Scientist: The target, an ACT domain-containing protein from Euryarchaeota, is MKHLKILSVFIENKPKRLSKIIEELSKEGLFISGLAIADAGDFGIVRLILNDVKKGASILSKHEMIANIQDVVGVNVNNATISEIAKILGENNVNIEDALGFGFIDNEKILVLKVDNIELANKVLSKEGFKIY

The starting nanobody, numbered sequentially, is QVQLVESGGGLVQAGGSLRLSCAASGITIYDLIMGWYRQAPGKERELVAGILVSENLLYYADSVKGRFTISRDNAKNTVYLQMNSLKPEDTAVYYCAAIDMSSSGEEYWGQGTQVTVSS

A model of the two together, with the target as the first chain:
Amino acid sequence: MKHLKILSVFIENKPKRLSKIIEELSKEGLFISGLAIADAGDFGIVRLILNDVKKGASILSKHEMIANIQDVVGVNVNNATISEIAKILGENNVNIEDALGFGFIDNEKILVLKVDNIELANKVLSKEGFKIY
Amino acid sequence: QVQLVESGGGLVQAGGSLRLSCAASGITIYDLIMGWYRQAPGKERELVAGILVSENLLYYADSVKGRFTISRDNAKNTVYLQMNSLKPEDTAVYYCAAIDMSSSGEEYWGQGTQVTVSS
Repeated sequence: MKHLKILSVFIENKPKRLSKIIEELSKEGLFISGLAIADAGDFGIVRLILNDVKKGASILSKHEMIANIQDVVGVNVNNATISEIAKILGENNVNIEDALGFGFIDNEKILVLKVDNIELANKVLSKEGFKIY
Repeated sequence: QVQLVESGGGLVQAGGSLRLSCAASGITIYDLIMGWYRQAPGKERELVAGILVSENLLYYADSVKGRFTISRDNAKNTVYLQMNSLKPEDTAVYYCAAIDMSSSGEEYWGQGTQVTVSS
């Protein structure tokens, strides 16, 4: 089963680091449809939903930034609550490790989750009638 | 009680290698950011490398890219810094730090290990 992929970048928290990332990706025509930032003192973790994660990683590599392409769960939340999603995953022994943020696909709001078992998460959510990406 | 204990420092000739270890107790590193910092005499402490352990997401300072490698062993609750092609300017006290992102960024620090690179 095909998984939603995001780009994750671990940066030192210094002025202009985030804007540099966004600028370089935009110059190459990439569309950023979701962005989340976690601040951890001297470090920042940037999560990006992009139309082309491989191209994004390549662009950042040219600028000596290490980026990981990660498989994640993308679930539609236009007609579903986070608590419903958490309940279903918990009942099926899937641990939600992080809520990475929101994005948009075809004008639909998507919650992005890091879980311990993506394949099982996607299977059980789809079975329960949630739209996954 | 959280403790971080660095080891593996020492005296080495330029061009040589050392491997630093940071063993954690009282906290599980899996959910943490682990960082290596260094401070040379008369200089400010600087960030060298970092790892978001759960994702193996890595960061390196420009001065060490291509020479240093940070890694983890979750079973031993330990992170490592492999330092290759060492230069005299790498001489410093190296510190391990842990950052707990689930709280207000609570930080833990080791006592440091000396690395001396002779020419």

Where do they meet?

Colleague: Mostly on the target's strands, where Phe10, Phe43 and Ile45 form a hydrophobic patch bordered by charged residues. The binder covers it with its CDR loops and nearby framework. All structures and outcomes here are unverified model predictions, not measurements.

Scientist: Take Tyr30 to Phe in CDR1 with Ser54 to Thr in CDR2. Tyr30 grazes target Glu97, and Ser54 hydrogen-bonds to target Lys114. Which design binds more strongly?

Colleague: The starting design, as predicted. Phe30 makes no stable contact and Thr54 only brushes Lys114, so lost polar contacts may be responsible.

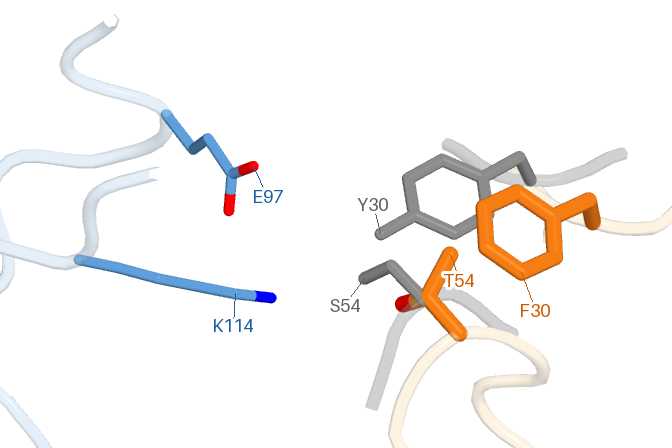
Tyr30 to Phe and Ser54 to Thr near target Glu97 and Lys114, with old side chains gray, new ones orange and target residues blue. Throughout, dashed lines are the polar contacts of just the one model drawn; a bond that most other predictions lack is treated as absent in the text.

Scientist: Is Gly35 to Ala with Leu58 to Phe a gain or a loss? Gly35 skims target Phe43, and Leu58 skims target Phe10 and Ile66.

Colleague: A predicted loss. Ala35 rests against Phe43, but Phe58 adds no contact and Ser54's hydrogen bond disappears. The extra bulk may nudge CDR2.

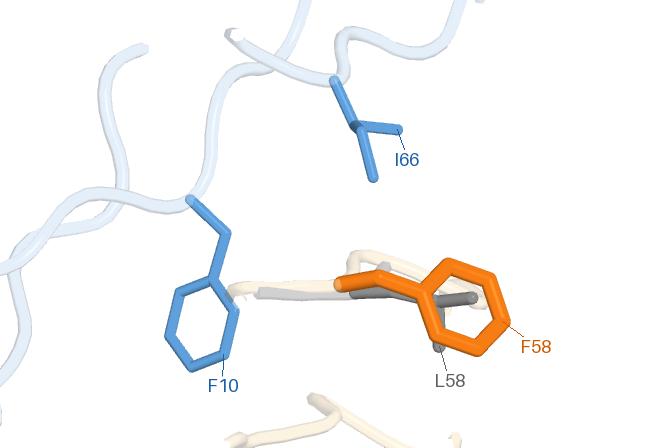
Leu58 to Phe beside target Phe10 and Ile66.

Scientist: What happens with Ser54 to Tyr and Glu55 to Arg? Besides Ser54's hydrogen bond, Glu55 forms salt bridges with target Arg47 and Lys114 and hydrogen-bonds to target Gln70.

Colleague: Predicted binding deteriorates sharply, with no reliable pose. Arginine probably repels those two positive residues, and tyrosine may crowd the loop.

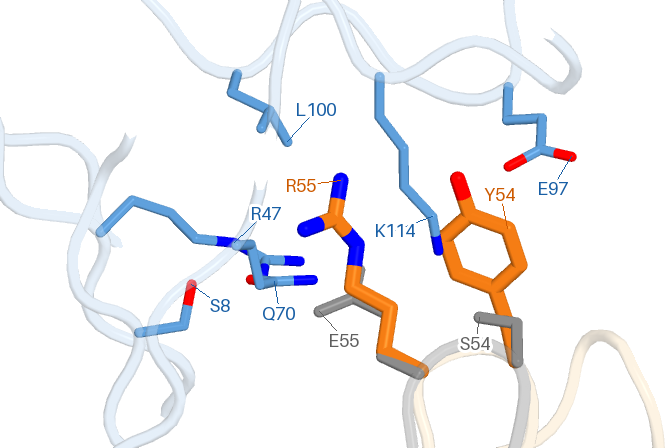
Ser54 to Tyr and Glu55 to Arg, superimposed near target Arg47, Gln70 and Lys114.

Scientist: Could Ile51 to Pro with Leu57 to Ile cost some grip? Ile51 grazes target Phe10, while Leu57 lies against target Ser8, Val9, Phe10 and Asn68.

Colleague: Yes, the modelled grip loosens greatly, and the binder's placement becomes uncertain. Proline removes a backbone hydrogen-bond donor and isoleucine branches near the backbone, so either could distort CDR2.

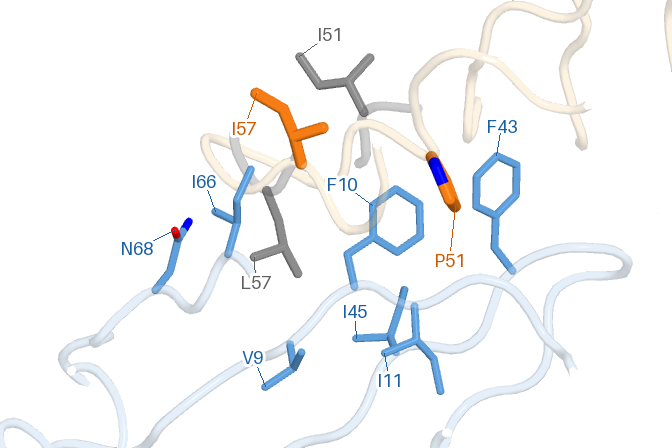
Ile51 to Pro and Leu57 to Ile, superimposed near target Val9, Phe10 and Asn68.

Scientist: How does Leu52 to Trp with Leu58 to Ile rank? Leu52 sits against target Ile45, and Leu58 is peripheral.

Colleague: The starting design is predicted to bind far more strongly. Trp52 keeps Ile45 and Ile58 meets target Ile66, but Ser54 and Glu55 lose contacts with target Lys114, and Ile99 leaves target Phe43. The large ring may wedge the surfaces apart.

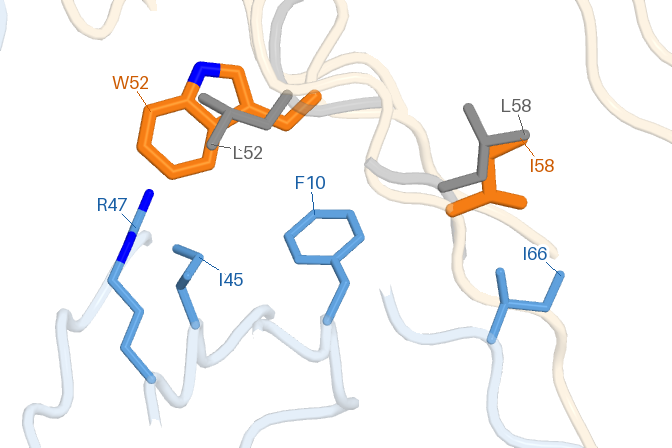
Leu52 to Trp and Leu58 to Ile near target Ile45 and Ile66.

Scientist: Gain or loss for Leu58 to Phe with Tyr59 to Asn? Tyr59 covers target Phe10, Ile11, Glu12 and Phe43, hydrogen-bonding to Glu12.

Colleague: A large predicted loss. Phe58 meets target Ile66, and Asn59 keeps all four neighbors, hydrogen-bonding to Phe10's backbone instead. Ser54's hydrogen bond goes, and framework Lys65 approaches the like-charged target Arg17. A small amide probably covers the patch poorly.

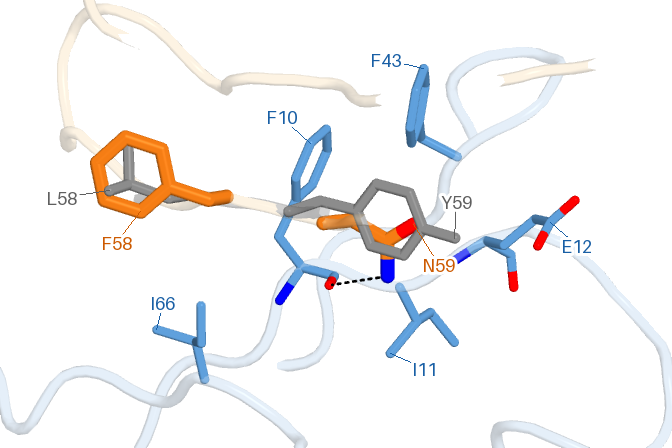
Leu58 to Phe and Tyr59 to Asn near target Phe10, Glu12, Phe43 and Ile66.

Scientist: What happens with Tyr30 to Trp, at the rim, and Tyr59 to Lys, on that same patch?

Colleague: Binding is expected to weaken. Trp30 finds no lasting partner, and Lys59 loses target Ile11 and the hydrogen bond to target Glu12. Ser54's bond goes too, though Lys65 gains a salt bridge with target Glu64. A flexible chain may substitute poorly for a ring.

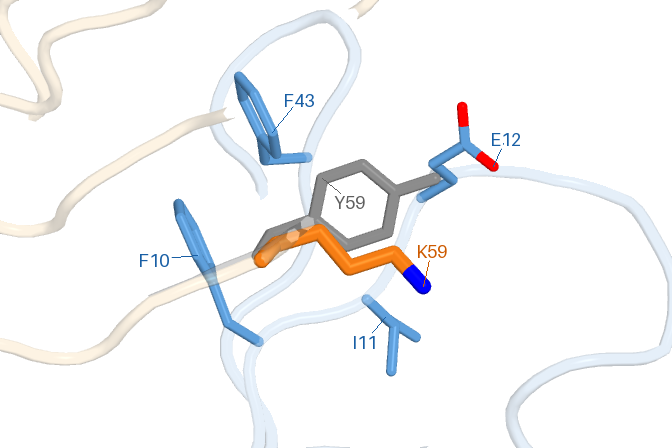
Tyr59 to Lys beside target Phe10, Ile11, Glu12 and Phe43.

Scientist: Could Leu32 to Ala with Ile33 to Val loosen the grip? In CDR1, Leu32 has no stable contact, while Ile33 touches target Phe10 and Phe43.

Colleague: No, the predicted grip is about the same, so the starting design stays. Ala32 remains uninvolved. Val33 adds target Ala40, perhaps offsetting the contacts that Ile99 and Met101 lose with target Phe43 and Ile45.

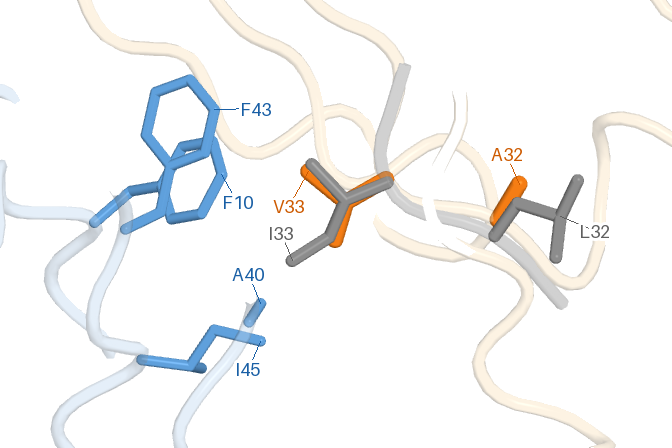
Leu32 to Ala and Ile33 to Val near target Phe10, Ala40 and Phe43.

Scientist: How does Ile33 to Val rank when paired with Ile99 to Tyr? Ile99, in CDR3, rests on target Phe43.

Colleague: The variant is predicted to be stronger and becomes the best design so far. Val33 again adds target Ala40, and Tyr99 lies against Ala40 and Gly41. Those tiny residues may leave room for a flat ring, although neither mutation is tested alone.

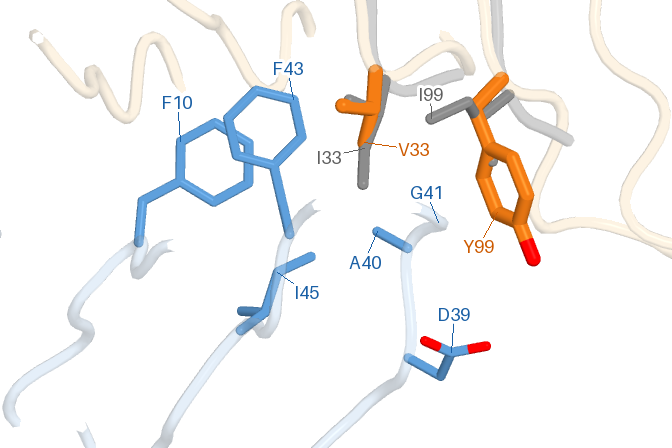
Ile33 to Val and Ile99 to Tyr near target Ala40, Gly41 and Phe43.

Scientist: From there, is Ile51 to Asp with Tyr59 to Ala a gain or a loss? Both old residues reach target Phe10, Ile51 only marginally.

Colleague: A heavy predicted loss, without a dependable pose. Alanine strips away the ring, and aspartate may bury a charge in the nanobody's core.

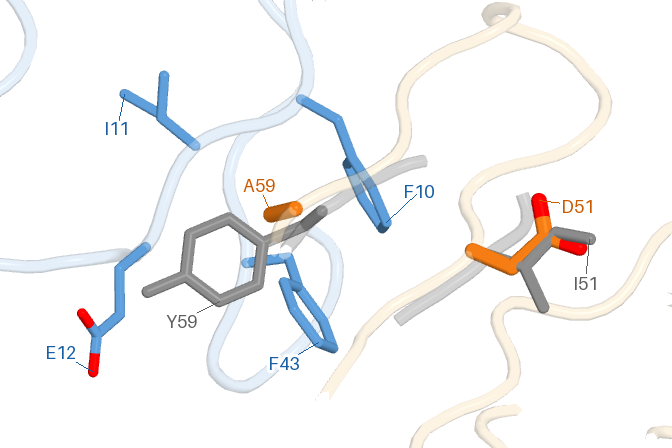
Ile51 to Asp and Tyr59 to Ala, superimposed near target Phe10, Glu12 and Phe43.

Scientist: What happens with Leu57 to Tyr and Tyr59 to Ser? Leu57 now touches target Ser8, Phe10 and Asn68, alongside Tyr59's patch.

Colleague: Modelled binding falls steeply, and the binder docks differently. Tyr57 grazes target Ser61, Ile66 and Ala67, while Ser59 meets target Ile66 and hydrogen-bonds to target Glu64's backbone. Both leave Phe10, suggesting the original pair anchors the pose.

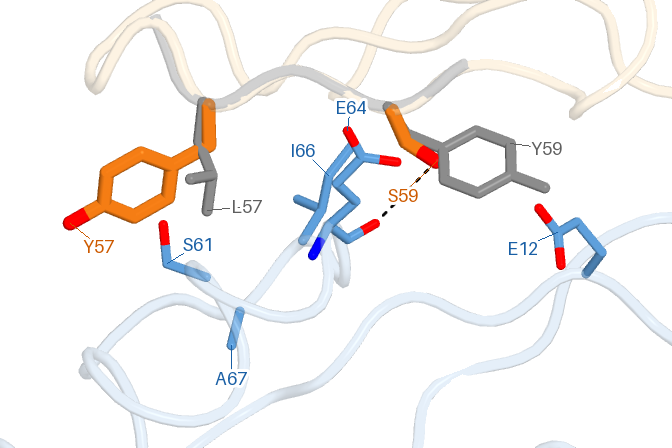
Leu57 to Tyr and Tyr59 to Ser, superimposed near target Ser61, Glu64 and Ile66.

Scientist: Could Leu52 to Ile with Ser54 to Pro cost grip? Leu52 contacts target Ile45, and Ser54 now just brushes target Lys114.

Colleague: Yes, the predicted grip is far looser, with no trustworthy pose. Both replacements restrict the backbone and may misshape CDR2.

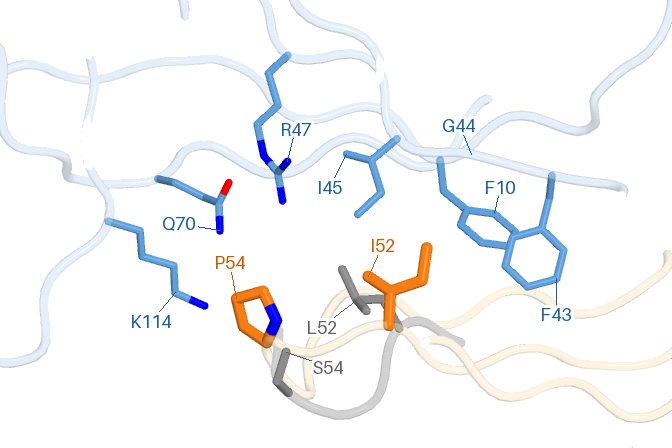
Leu52 to Ile and Ser54 to Pro near target Ile45, Arg47 and Lys114.

Scientist: Rank Met101 to Leu with Glu107 to Arg, both in CDR3. Met101 touches target Ala40 and Ile45, while Glu107 has no regular partner.

Colleague: The variant and the best design so far look equivalent in the model, so neither mutation is kept. Arg107 forms a salt bridge with target Asp42, but Leu101 loses Ile45. The effects may cancel.

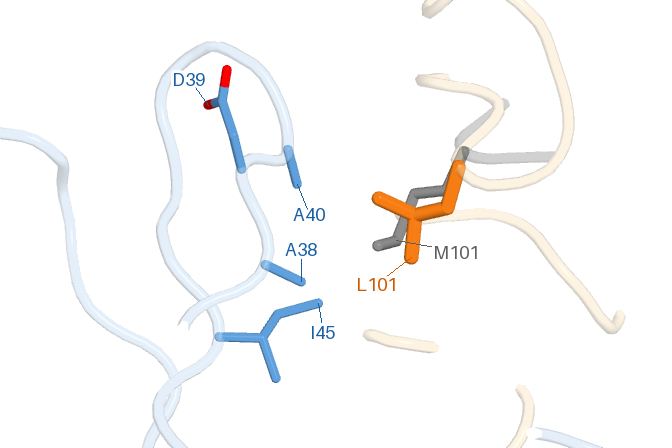
Met101 to Leu near target Ala40 and Ile45.

Scientist: Gain or loss for Tyr59 to Trp with Gly105 to Arg? Tyr59 still covers its patch and bonds to target Glu12, while Gly105, in CDR3, makes no stable contact.

Colleague: A predicted gain, and both carry forward. Trp59 covers the same four residues without the hydrogen bond, and framework Leu47 loses Glu12. Arg105 forms a salt bridge with target Asp39. The broader ring, the charge pair or both could be helping.

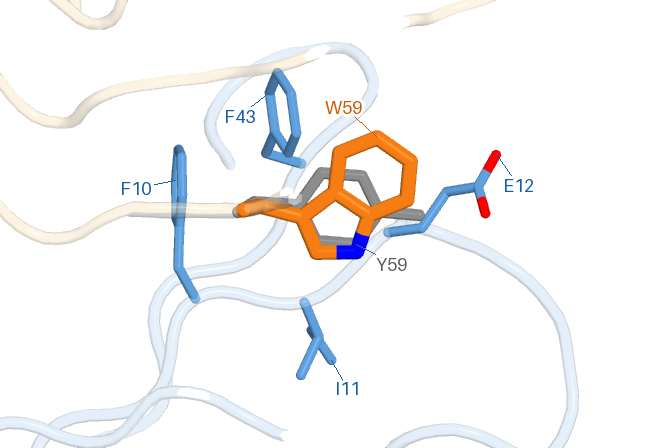
Tyr59 to Trp against target Phe10, Ile11, Glu12 and Phe43.

Scientist: What happens with Ile51 to Val and Glu107 to Lys? Ile51 still skims target Phe10, and Glu107 remains unpaired.

Colleague: Predicted binding improves, making this the best design so far. Val51 stays marginal, Lys107 pairs with target Asp42, and Leu52 gains Phe10. Val33 loses target Ala40, while Glu55 loses its salt bridge with target Lys114 and a backbone hydrogen bond with target Asn68. Reversing the charge beside an acidic loop plausibly helps, though valine may contribute.

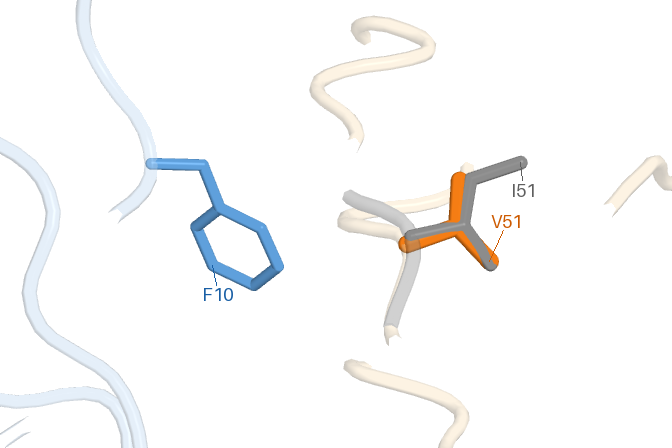
Ile51 to Val beside target Phe10.

Scientist: Could Val33 to Thr with Trp59 to Tyr cost grip? Both old residues contact target Phe10 and Phe43.

Colleague: Yes, the modelled grip loosens, so both are dropped. Thr33 keeps those contacts, Tyr59 restores the hydrogen bond to target Glu12, and Leu47 regains Glu12. The contacts alone don't explain the loss, but a hydroxyl at 33 or a smaller ring at 59 may suit the hydrophobic patch less.

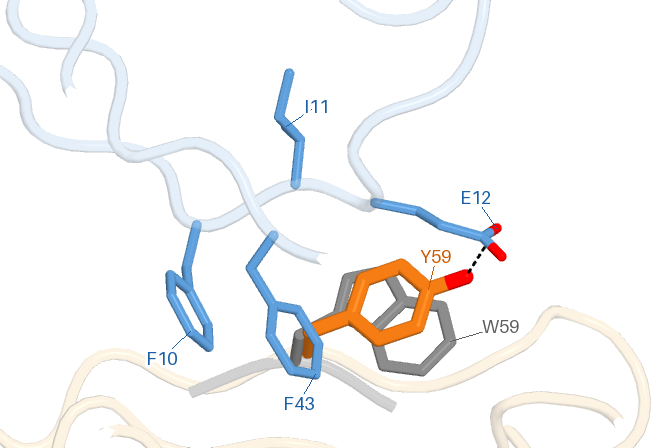
Trp59 to Tyr against target Phe10, Ile11, Glu12 and Phe43.

Scientist: Which design is best overall?

Colleague: The one carrying Val33, Val51, Trp59, Tyr99, Arg105 and Lys107. It is predicted to bind far better than the start, with a confidently modelled interface. Its sequence is QVQLVESGGGLVQAGGSLRLSCAASGITIYDLVMGWYRQAPGKERELVAGVLVSENLLWYADSVKGRFTISRDNAKNTVYLQMNSLKPEDTAVYYCAAYDMSSSREKYWGQGTQVTVSS

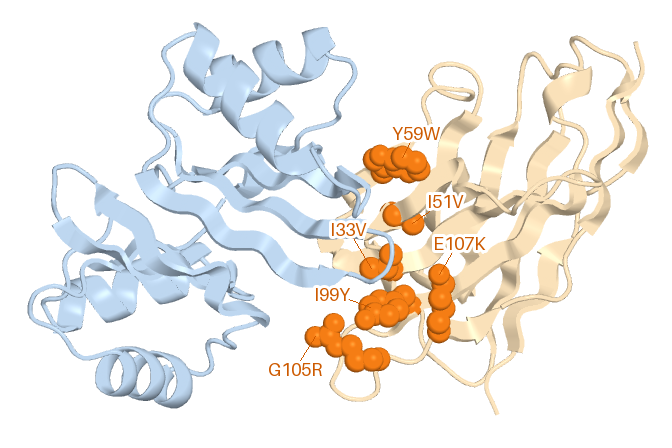
The final complex, with the target pale blue, the binder pale orange and changed side chains as orange spheres.

Scientist: So what does this target want from a binder?

Colleague: The predictions favor hydrophobic cover over target Phe10, Phe43 and Ile45: a large aromatic at binder position 59, valine or isoleucine at 33, leucines at 52 and 57, and methionine at 101. Around that, they favor Glu55 facing target Arg47 and Gln70, Tyr99 over target Ala40 and Gly41, and positive residues at 105 and 107 facing target Asp39 and Asp42.

They disfavor small or charged residues at 59, proline in CDR2, aspartate at 51, arginine at 55 and extra bulk at 52, 54, 57 or 58. Because the mutations come in pairs, each single-position preference remains an inference.